The target was the proteolytic subunit of the ATP-dependent Clp protease, which degrades proteins in the cell. Its binding site comprised a strand, an adjoining loop and neighbouring helices.

Target sequence: MTTHIVNFTGPINSATCGQLIDKCSQAVQQDASEIILKIATMGGECSYGFSLYNFLMSLPVPVHTHNLGTVESMGNILFLAGRKRTACRHSKFLFHPFHWNIHGSVDHSRMSEYAMSLDYDLQLYADIVKERTEGAEQSLDIAKYLMAAPRILNPEEALATGLIHAVDDAYMPAGAVSWAVHS

Starting design, a 68-residue minibinder: SPFPNIKGPFVIHSWSDGRRAAVNSPNFRELIDLKAELFGEDSDSEDDLYAAAERLAERLGRRLVEVV

Folding the sequences together gives this model.
């Protein structure tokens, strides 16, 4: 049984998305029995965050996620792919309203398309959070956090809402193989 | 993270240095419609977008928030 650890630090973008896919694929090829994804991120681009979530959920080995210090915005979607989810005692989670870059045309037709895409992403985000934290003692009011007011959770609040299953300061187990993703 | 200004319901800004704009979804539709009302549906002007954003902020008793 061989644990592979992937340390993901930095933004979610095309480069880190590609690196995470590469490292997880290599871990599987090297007969990892499980992958522990340790995360410190302020978030990033929605499309890459959702892609990574789906990729991690598709892997043929268990994936567990661990908050190394801060998990924010789209980082929460990446984190929720973990079958077992933990966080350090000295950590936080942040949900906040969505944004997007203005790029391309800003006529009414194009702006309406952007609005539709944003609404879809908000719903998808909320659906994932609801599904992955179902059954918890308290619920996350995701619509509020994504549209009106940010929310910071400490580890106790993360536990109560089902965002994590345990508070645990991470250790490097003897014999674990380690990979890094950063920008 | 460059979005400490989520206090306001919407911010539209395009920085010459490539920094990003933040837009709150409920006010985004109102902004889109107001821009079309003031300047026409075919307007592809960021200046028009800003003018509409300032007008909407005034209607809501709020200020346009600069994203840094």
């Amino acid at each position: 049984m061989t644990t592979h650890i992937v340390n993901f630090t930095g933004p979610i973008n095309s480069a880190t998305c590609g690196q995470l896919i590469d490292k997880c694929s290599q871990a599987v090829q090297q007969d990892a029995s499980e992958i522990i994804l340790k995360i410190a991120t302020m978030g990033g681009e929605c499309s890459y965050g959702f892609s990574l979530y789906n990729f991690l959920m598709s892997l043929p080995v268990p994936v567990h996620t661990h908050n190394l210090g801060t998990v924010e915005s789209m980082g929460n979607i990446l984190f929720l792919a973990g079958r077992k989810r933990t966080a350090c005692r000295h950590s936080k989670f942040l949900f906040h309203p969505f944004h997007w870059n203005i790029h391309g045309s800003v006529d009414h037709s194009r702006m309406s398309e952007y609005a539709m895409s944003l609404d879809y992403d908000l719903q998808l985000y909320a659906d994932i959070v609801k599904e992955r934290t179902e059954g918890a003692e308290q619920s996350l009011d995701i619509a509020k956090y994504l549209m009106a007011a940010p929310r910071i959770l400490n580890p106790e609040e993360a536990l109560a809402t089902g965002l994590i299953h345990a508070v645990d300061d991470a250790y490097m187990p003897a014999g674990a193989v380690s990979w890094a993703v950063h920008s | 993270s460059p979005f400490p200004n989520i206090k306001g319901p919407f911010v539209i800004h395009s920085w010459s240095d490539g920094r990003r704009a933040a837009v709150n979804s409920p006010n985004f539709r109102e902004l889109i419609d107001l821009k079309a009302e003031l300047f026409g549906e075919d307007s592809d002007s960021e200046d028009d977008l800003y003018a509409a954003a300032e007008r909407l902020a005034e209607r809501l008793g709020r200020r346009l928030v600069e994203v840094v």

Initially, the binder's first helix lay against target His108, Met111, Tyr114 and Ala115, while the binder loop after it met target Ser105 to His108. All structures and binding effects described here were predicted by computation, and none was measured. Each candidate was made from the running best, at first the starting design, and compared with it. Mutations always refer to the binder.

Candidate 1 combined p.Arg20Lys and p.Ser43Phe. Arg20, on the second strand, grazed target Asn101, and loop residue Ser43 shared a backbone hydrogen bond with target Asp107. The candidate was far inferior by the score. It could not be placed reliably on the target, so its contacts were unknown, though a bulky ring may have distorted the loop.

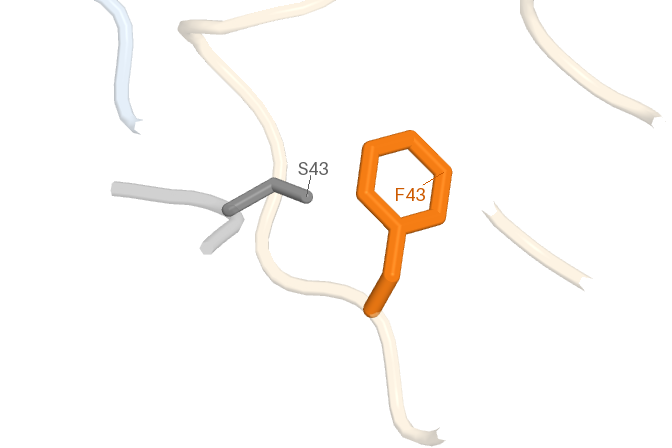
Close-up of p.Ser43Phe laid onto the earlier pose, with the old side chain gray and the new one orange; target residues, blue in close-ups, are too distant to appear here. In every panel, a dashed line is a polar contact in that particular model; the discussion ignores those that don't recur across predictions.

Candidate 2 altered the first helix with p.Arg29Asn and p.Ile32Leu. Arg29 lightly contacted target Ser112, Ala115 and Met116, while Ile32 rested against target His108 and Met111. The pair was predicted to impair binding severely, and no dependable pose emerged. Asparagine's low helix propensity or leucine's different branching could have been responsible.

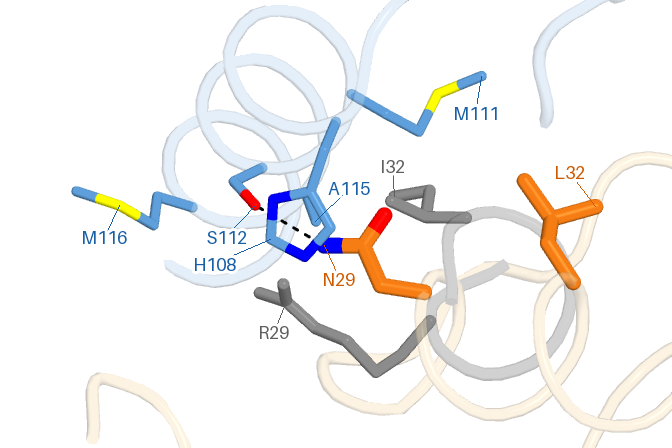
The mutations p.Arg29Asn and p.Ile32Leu beside target His108, Met111, Ser112, Ala115 and Met116.

Candidate 3 carried p.Phe28Tyr and p.Ile32Phe, one helical turn apart. Phe28 lay against target Met111, Tyr114 and Ala115, and Ile32 against target His108 and Met111. This design came out far behind in the prediction. Its placement was uncertain, but both side chains grew and may have crowded a largely hydrophobic patch.

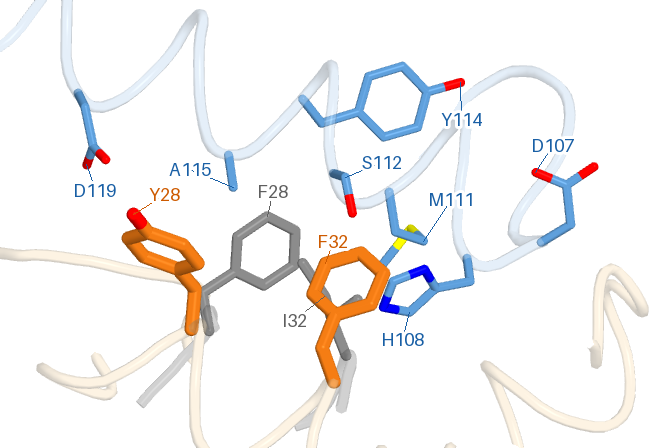
Overlay of p.Phe28Tyr and p.Ile32Phe on the earlier pose, with target residues including His108, Met111, Tyr114 and Ala115.

In candidate 4, p.Phe28Met replaced the same ring, and p.Asp42His changed a loop residue that skimmed target Asp107. Predicted binding was much weaker, with no reliable geometry. Flexible methionine may have been a poor substitute for a flat ring, although the loop mutation could also have contributed.

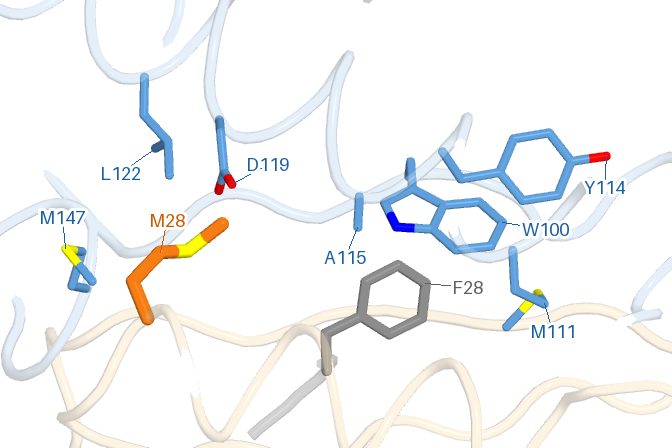
Overlay of p.Phe28Met on the earlier pose, with target residues including Trp100, Met111, Tyr114 and Ala115.

Candidate 5 paired p.Phe28Ile, again facing target Met111, Tyr114 and Ala115, with p.Glu46Asp, at a second-helix residue touching target Val106. By the score it was greatly inferior, and its contacts were unresolved. All three replacements of Phe28 were consistent with a preference for phenylalanine, but none was tested alone.

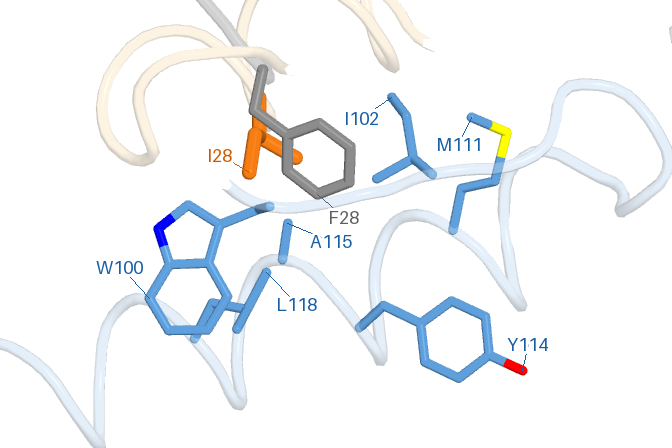
The mutation p.Phe28Ile among target Trp100, Ile102, Met111, Tyr114, Ala115 and Leu118.

Candidate 6 contained p.Arg20Lys and p.Lys35Gly. Arg20 had only its marginal contact with target Asn101, whereas Lys35, in the first helix, hydrogen-bonded to the backbone of target Val106. The design was predicted to bind far more weakly. No trustworthy pose resulted, but glycine cannot supply a side-chain hydrogen bond and may also have loosened the helix.

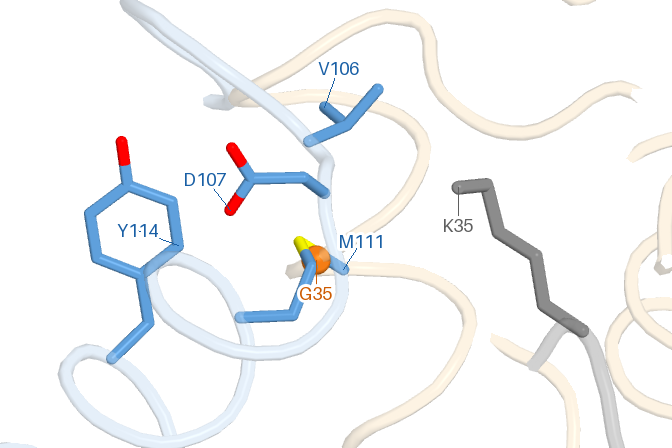
Overlay of p.Lys35Gly on the earlier pose, near target Val106, Asp107, Met111 and Tyr114.

Candidate 7 introduced p.Ser1Trp and p.Ala22Thr. The terminal Ser1 had no persistent target contact, and Ala22, on the second strand, just reached target His99. The candidate came out behind in the prediction. Its pose was uncertain, and such sparse original contacts did not explain the result.

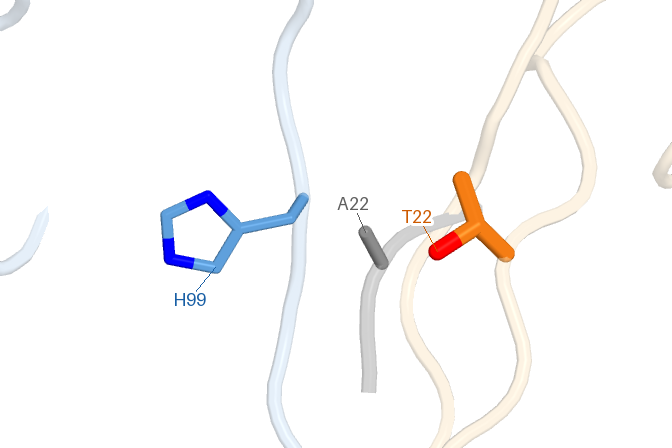
Overlay of p.Ala22Thr on the earlier pose, beside target His99.

Candidate 8 joined p.Ser25Asn to p.Glu41Ile. Ser25, in the first helix, had no regular partner on the target; loop residue Glu41 leaned on target His108 and shared a backbone hydrogen bond with it. These mutations were predicted to impair binding greatly. No clear complex formed in the model, possibly because β-branched isoleucine disfavored the loop conformation needed for that bond.

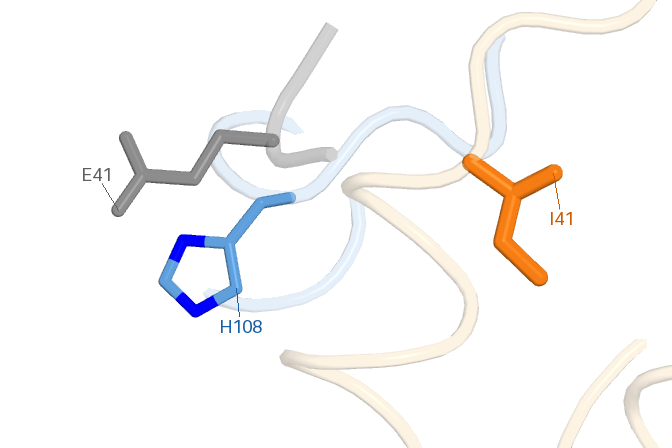
Overlay of p.Glu41Ile on the earlier pose, beside target His108.

Candidate 9 changed the second strand through p.Val23Gln and p.Asn24Val. Val23 brushed target Trp100 and Leu118, and Asn24 brushed target Met147. The design was inferior by the score and lacked a dependable placement. Reversing the order of nonpolar and polar side chains might have disturbed the strand's packing.

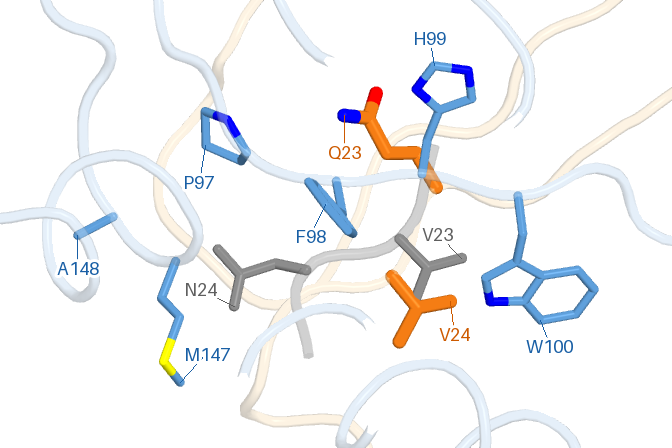
Overlay of p.Val23Gln and p.Asn24Val on the earlier pose, with target Pro97 to Trp100, Met147 and Ala148.

Candidate 10 comprised p.Arg29Glu and p.Ser45Val. Arg29 sat loosely by target Ser112, Ala115 and Met116, and loop residue Ser45 grazed target Val106. The prediction put this candidate far behind, without settling its contacts. Reversing the charge at position 29 may have been unfavorable opposite a target helix bearing Asp119, though the valine could have mattered too.

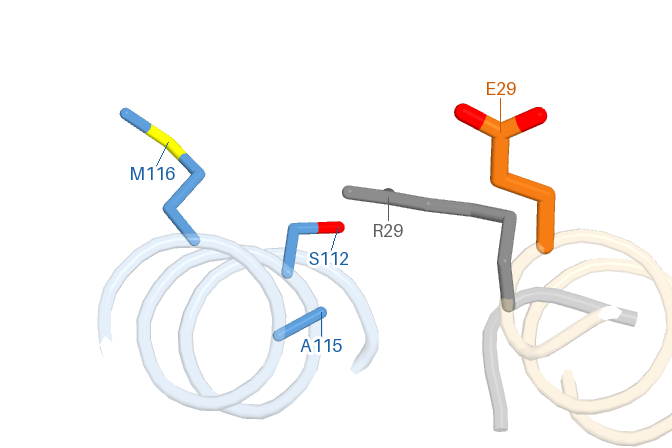
Overlay of p.Arg29Glu on the earlier pose, facing target Ser112, Ala115 and Met116.

Candidate 11 carried p.Lys35Trp and p.Asp44Tyr. Both original residues hydrogen-bonded to the backbone of target Val106, and loop residue Asp44 also touched target Ser105. Much weaker binding was predicted. The pose was unresolved, but two large aromatic groups plausibly fitted poorly where polar side chains had met the target backbone.

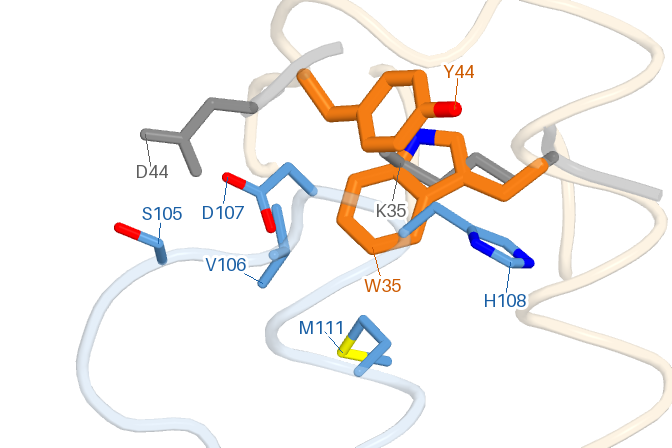
Overlay of p.Lys35Trp and p.Asp44Tyr on the earlier pose, with target Ser105 to His108 and Met111.

In candidate 12, p.Lys35Ala and p.Glu41Asp shortened the residues that engaged target Val106 and His108, respectively. It was far inferior by the score and could not be positioned with confidence. Loss of lysine's hydrogen bond would fit all three replacements of Lys35, although each came with another mutation. The starting design remained the running best, with no mutation yet carried forward.

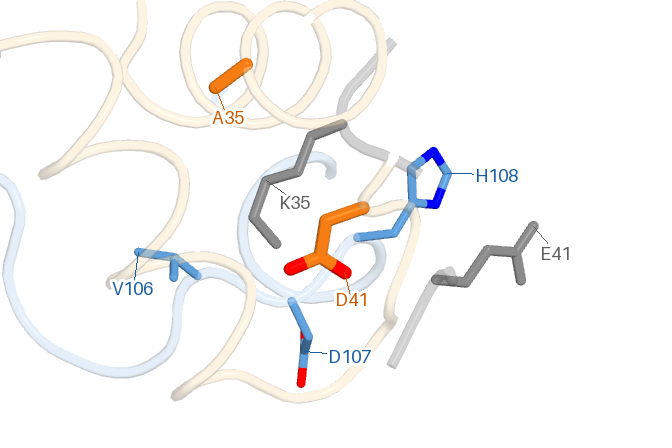
Overlay of p.Lys35Ala and p.Glu41Asp on the earlier pose, near target Val106, Asp107 and His108.

Candidate 13 combined p.Trp15Phe, on the first strand, with p.Ser25Tyr, in the first helix. Neither original residue contacted the target consistently. The candidate was predicted to bind far more tightly and became the running best, retaining both mutations. Phe15 still lacked a lasting contact, but Tyr25 nestled against target Trp100, Asp119, Leu122 and Met147 and hydrogen-bonded to Asp119. The pose also shifted: binder Pro9 met target Pro97 and Met147, and binder Phe10 formed a backbone hydrogen bond with target Phe98. Tyrosine probably suited this patch because its ring could cover nonpolar surface while its hydroxyl reached a carboxylate, a combination unavailable to the smaller serine or asparagine. A contribution from p.Trp15Phe could not be excluded.

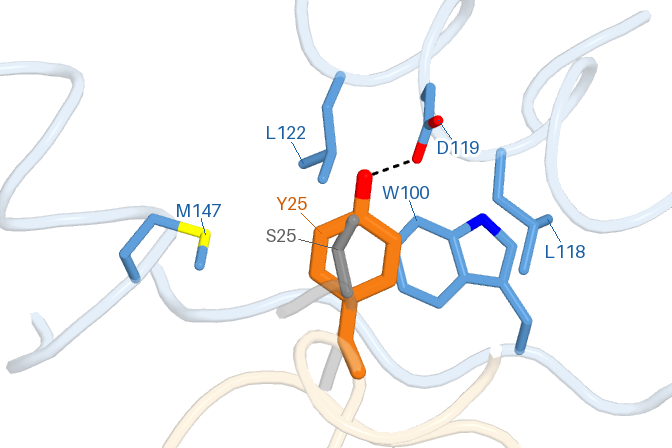
The mutation p.Ser25Tyr among target Trp100, Leu118, Asp119, Leu122 and Met147.

Candidate 14 introduced p.His13Phe and p.Ser14His on the first strand. In the running best, His13 lay against target Ile102 and His103, and Ser14 shared a backbone hydrogen bond with Ile102. This design came out ahead in the prediction, and both mutations were carried forward. Phe13 contacted target Ile102 and Met111. His14 kept the backbone bond, added another to target Gly104, lay against target Asn101 and His103, and hydrogen-bonded to Asn101.

Elsewhere, binder Phe15, Asp44 and Ser45 gained contacts with target Gly104, Val106 and Ser105, respectively, while binder Val11, Phe28 and Lys35 lost packing against target Leu118, Met111 and Val106. Longer strand pairing and a more hydrophobic ring at position 13 may have outweighed those losses, but the two mutations were not separated.

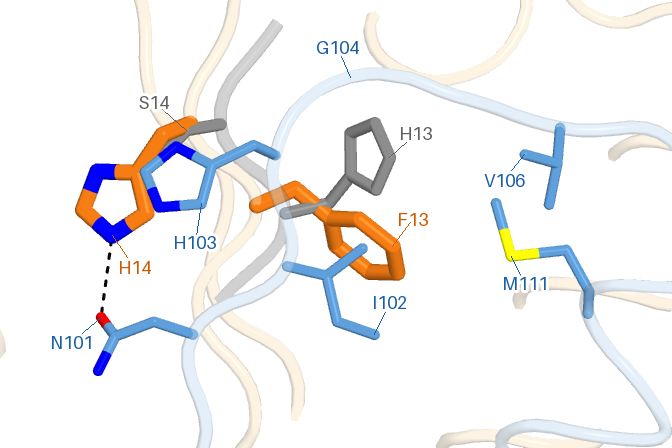
The mutations p.His13Phe and p.Ser14His beside target Asn101 to Gly104, Val106 and Met111.

Candidate 15 paired p.Lys7Arg with p.Phe13Tyr. Loop residue Lys7 skimmed target Pro97 and Ala148, and Phe13 rested on target Ile102 and Met111. The candidate was about level by the score, so neither mutation was kept. Arg7 made no sustained contact, while Tyr13 touched target Ile102, His103 and Val106 and hydrogen-bonded to the backbone of target Gly104. The three packing contacts lost in candidate 14 returned, but binder His14 lost its contact with target His103 and its backbone bond to Gly104, and binder Phe15 also parted from Gly104. The gains and losses appeared to cancel.

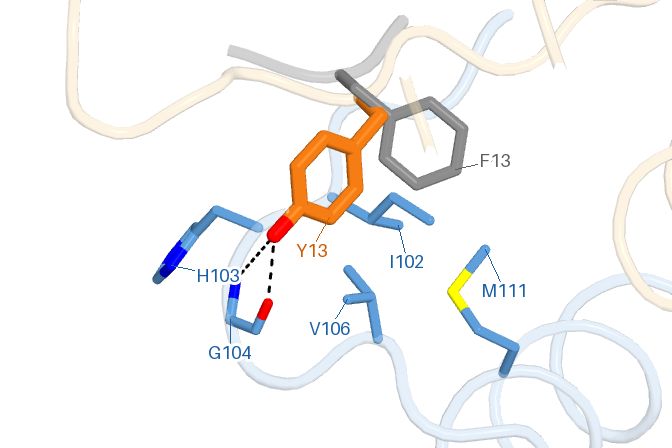
The mutation p.Phe13Tyr beside target Ile102, His103, Gly104, Val106 and Met111.

The overall best was candidate 14, carrying p.His13Phe, p.Ser14His, p.Trp15Phe and p.Ser25Tyr. It was far superior to the starting design by the score, and its interface was predicted with confidence.

Final sequence: SPFPNIKGPFVIFHFSDGRRAAVNYPNFRELIDLKAELFGEDSDSEDDLYAAAERLAERLGRRLVEVV

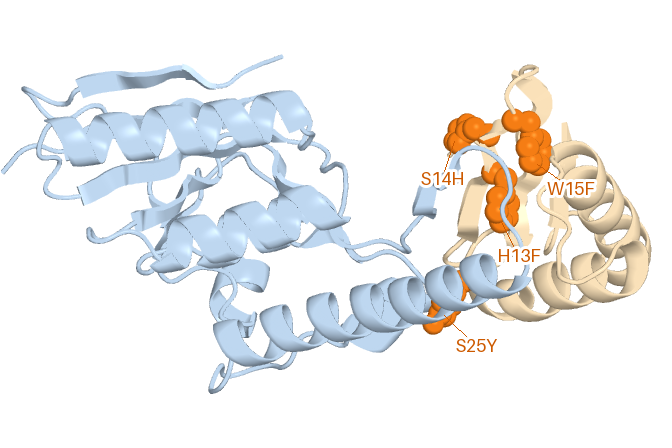
The whole final complex, with the target pale blue, the binder pale orange and the side chains that differ from the start as orange spheres.

Overall, the predictions favored a binder whose first strand paired, through the backbones of Phe10, Ile12 and His14, with target Phe98, Trp100, Ile102 and Gly104. Phenylalanine or tyrosine served at binder position 13 against target Ile102, alongside a histidine at 14 that could hydrogen-bond to target Asn101. On the binder's first helix, the favored design placed tyrosine at 25 among target Trp100, Asp119, Leu122 and Met147, phenylalanine at 28 against target Ile102, Tyr114, Ala115 and Leu118, and isoleucine at 32 against target His108 and Met111. Polar contacts flanked this core: binder Arg29 formed a salt bridge with target Asp119, binder Lys35 bonded to the backbone of target Val106, and binder Asp33 and Glu41 held target His108.

The predictions disfavored reshaping binder Phe28 or Ile32, removing the positive side chains at 29 or 35, and altering residues 41 to 46; mutations in the second strand also fared poorly. Because these cautions came from paired mutations in the starting design, each remained tentative for any single position.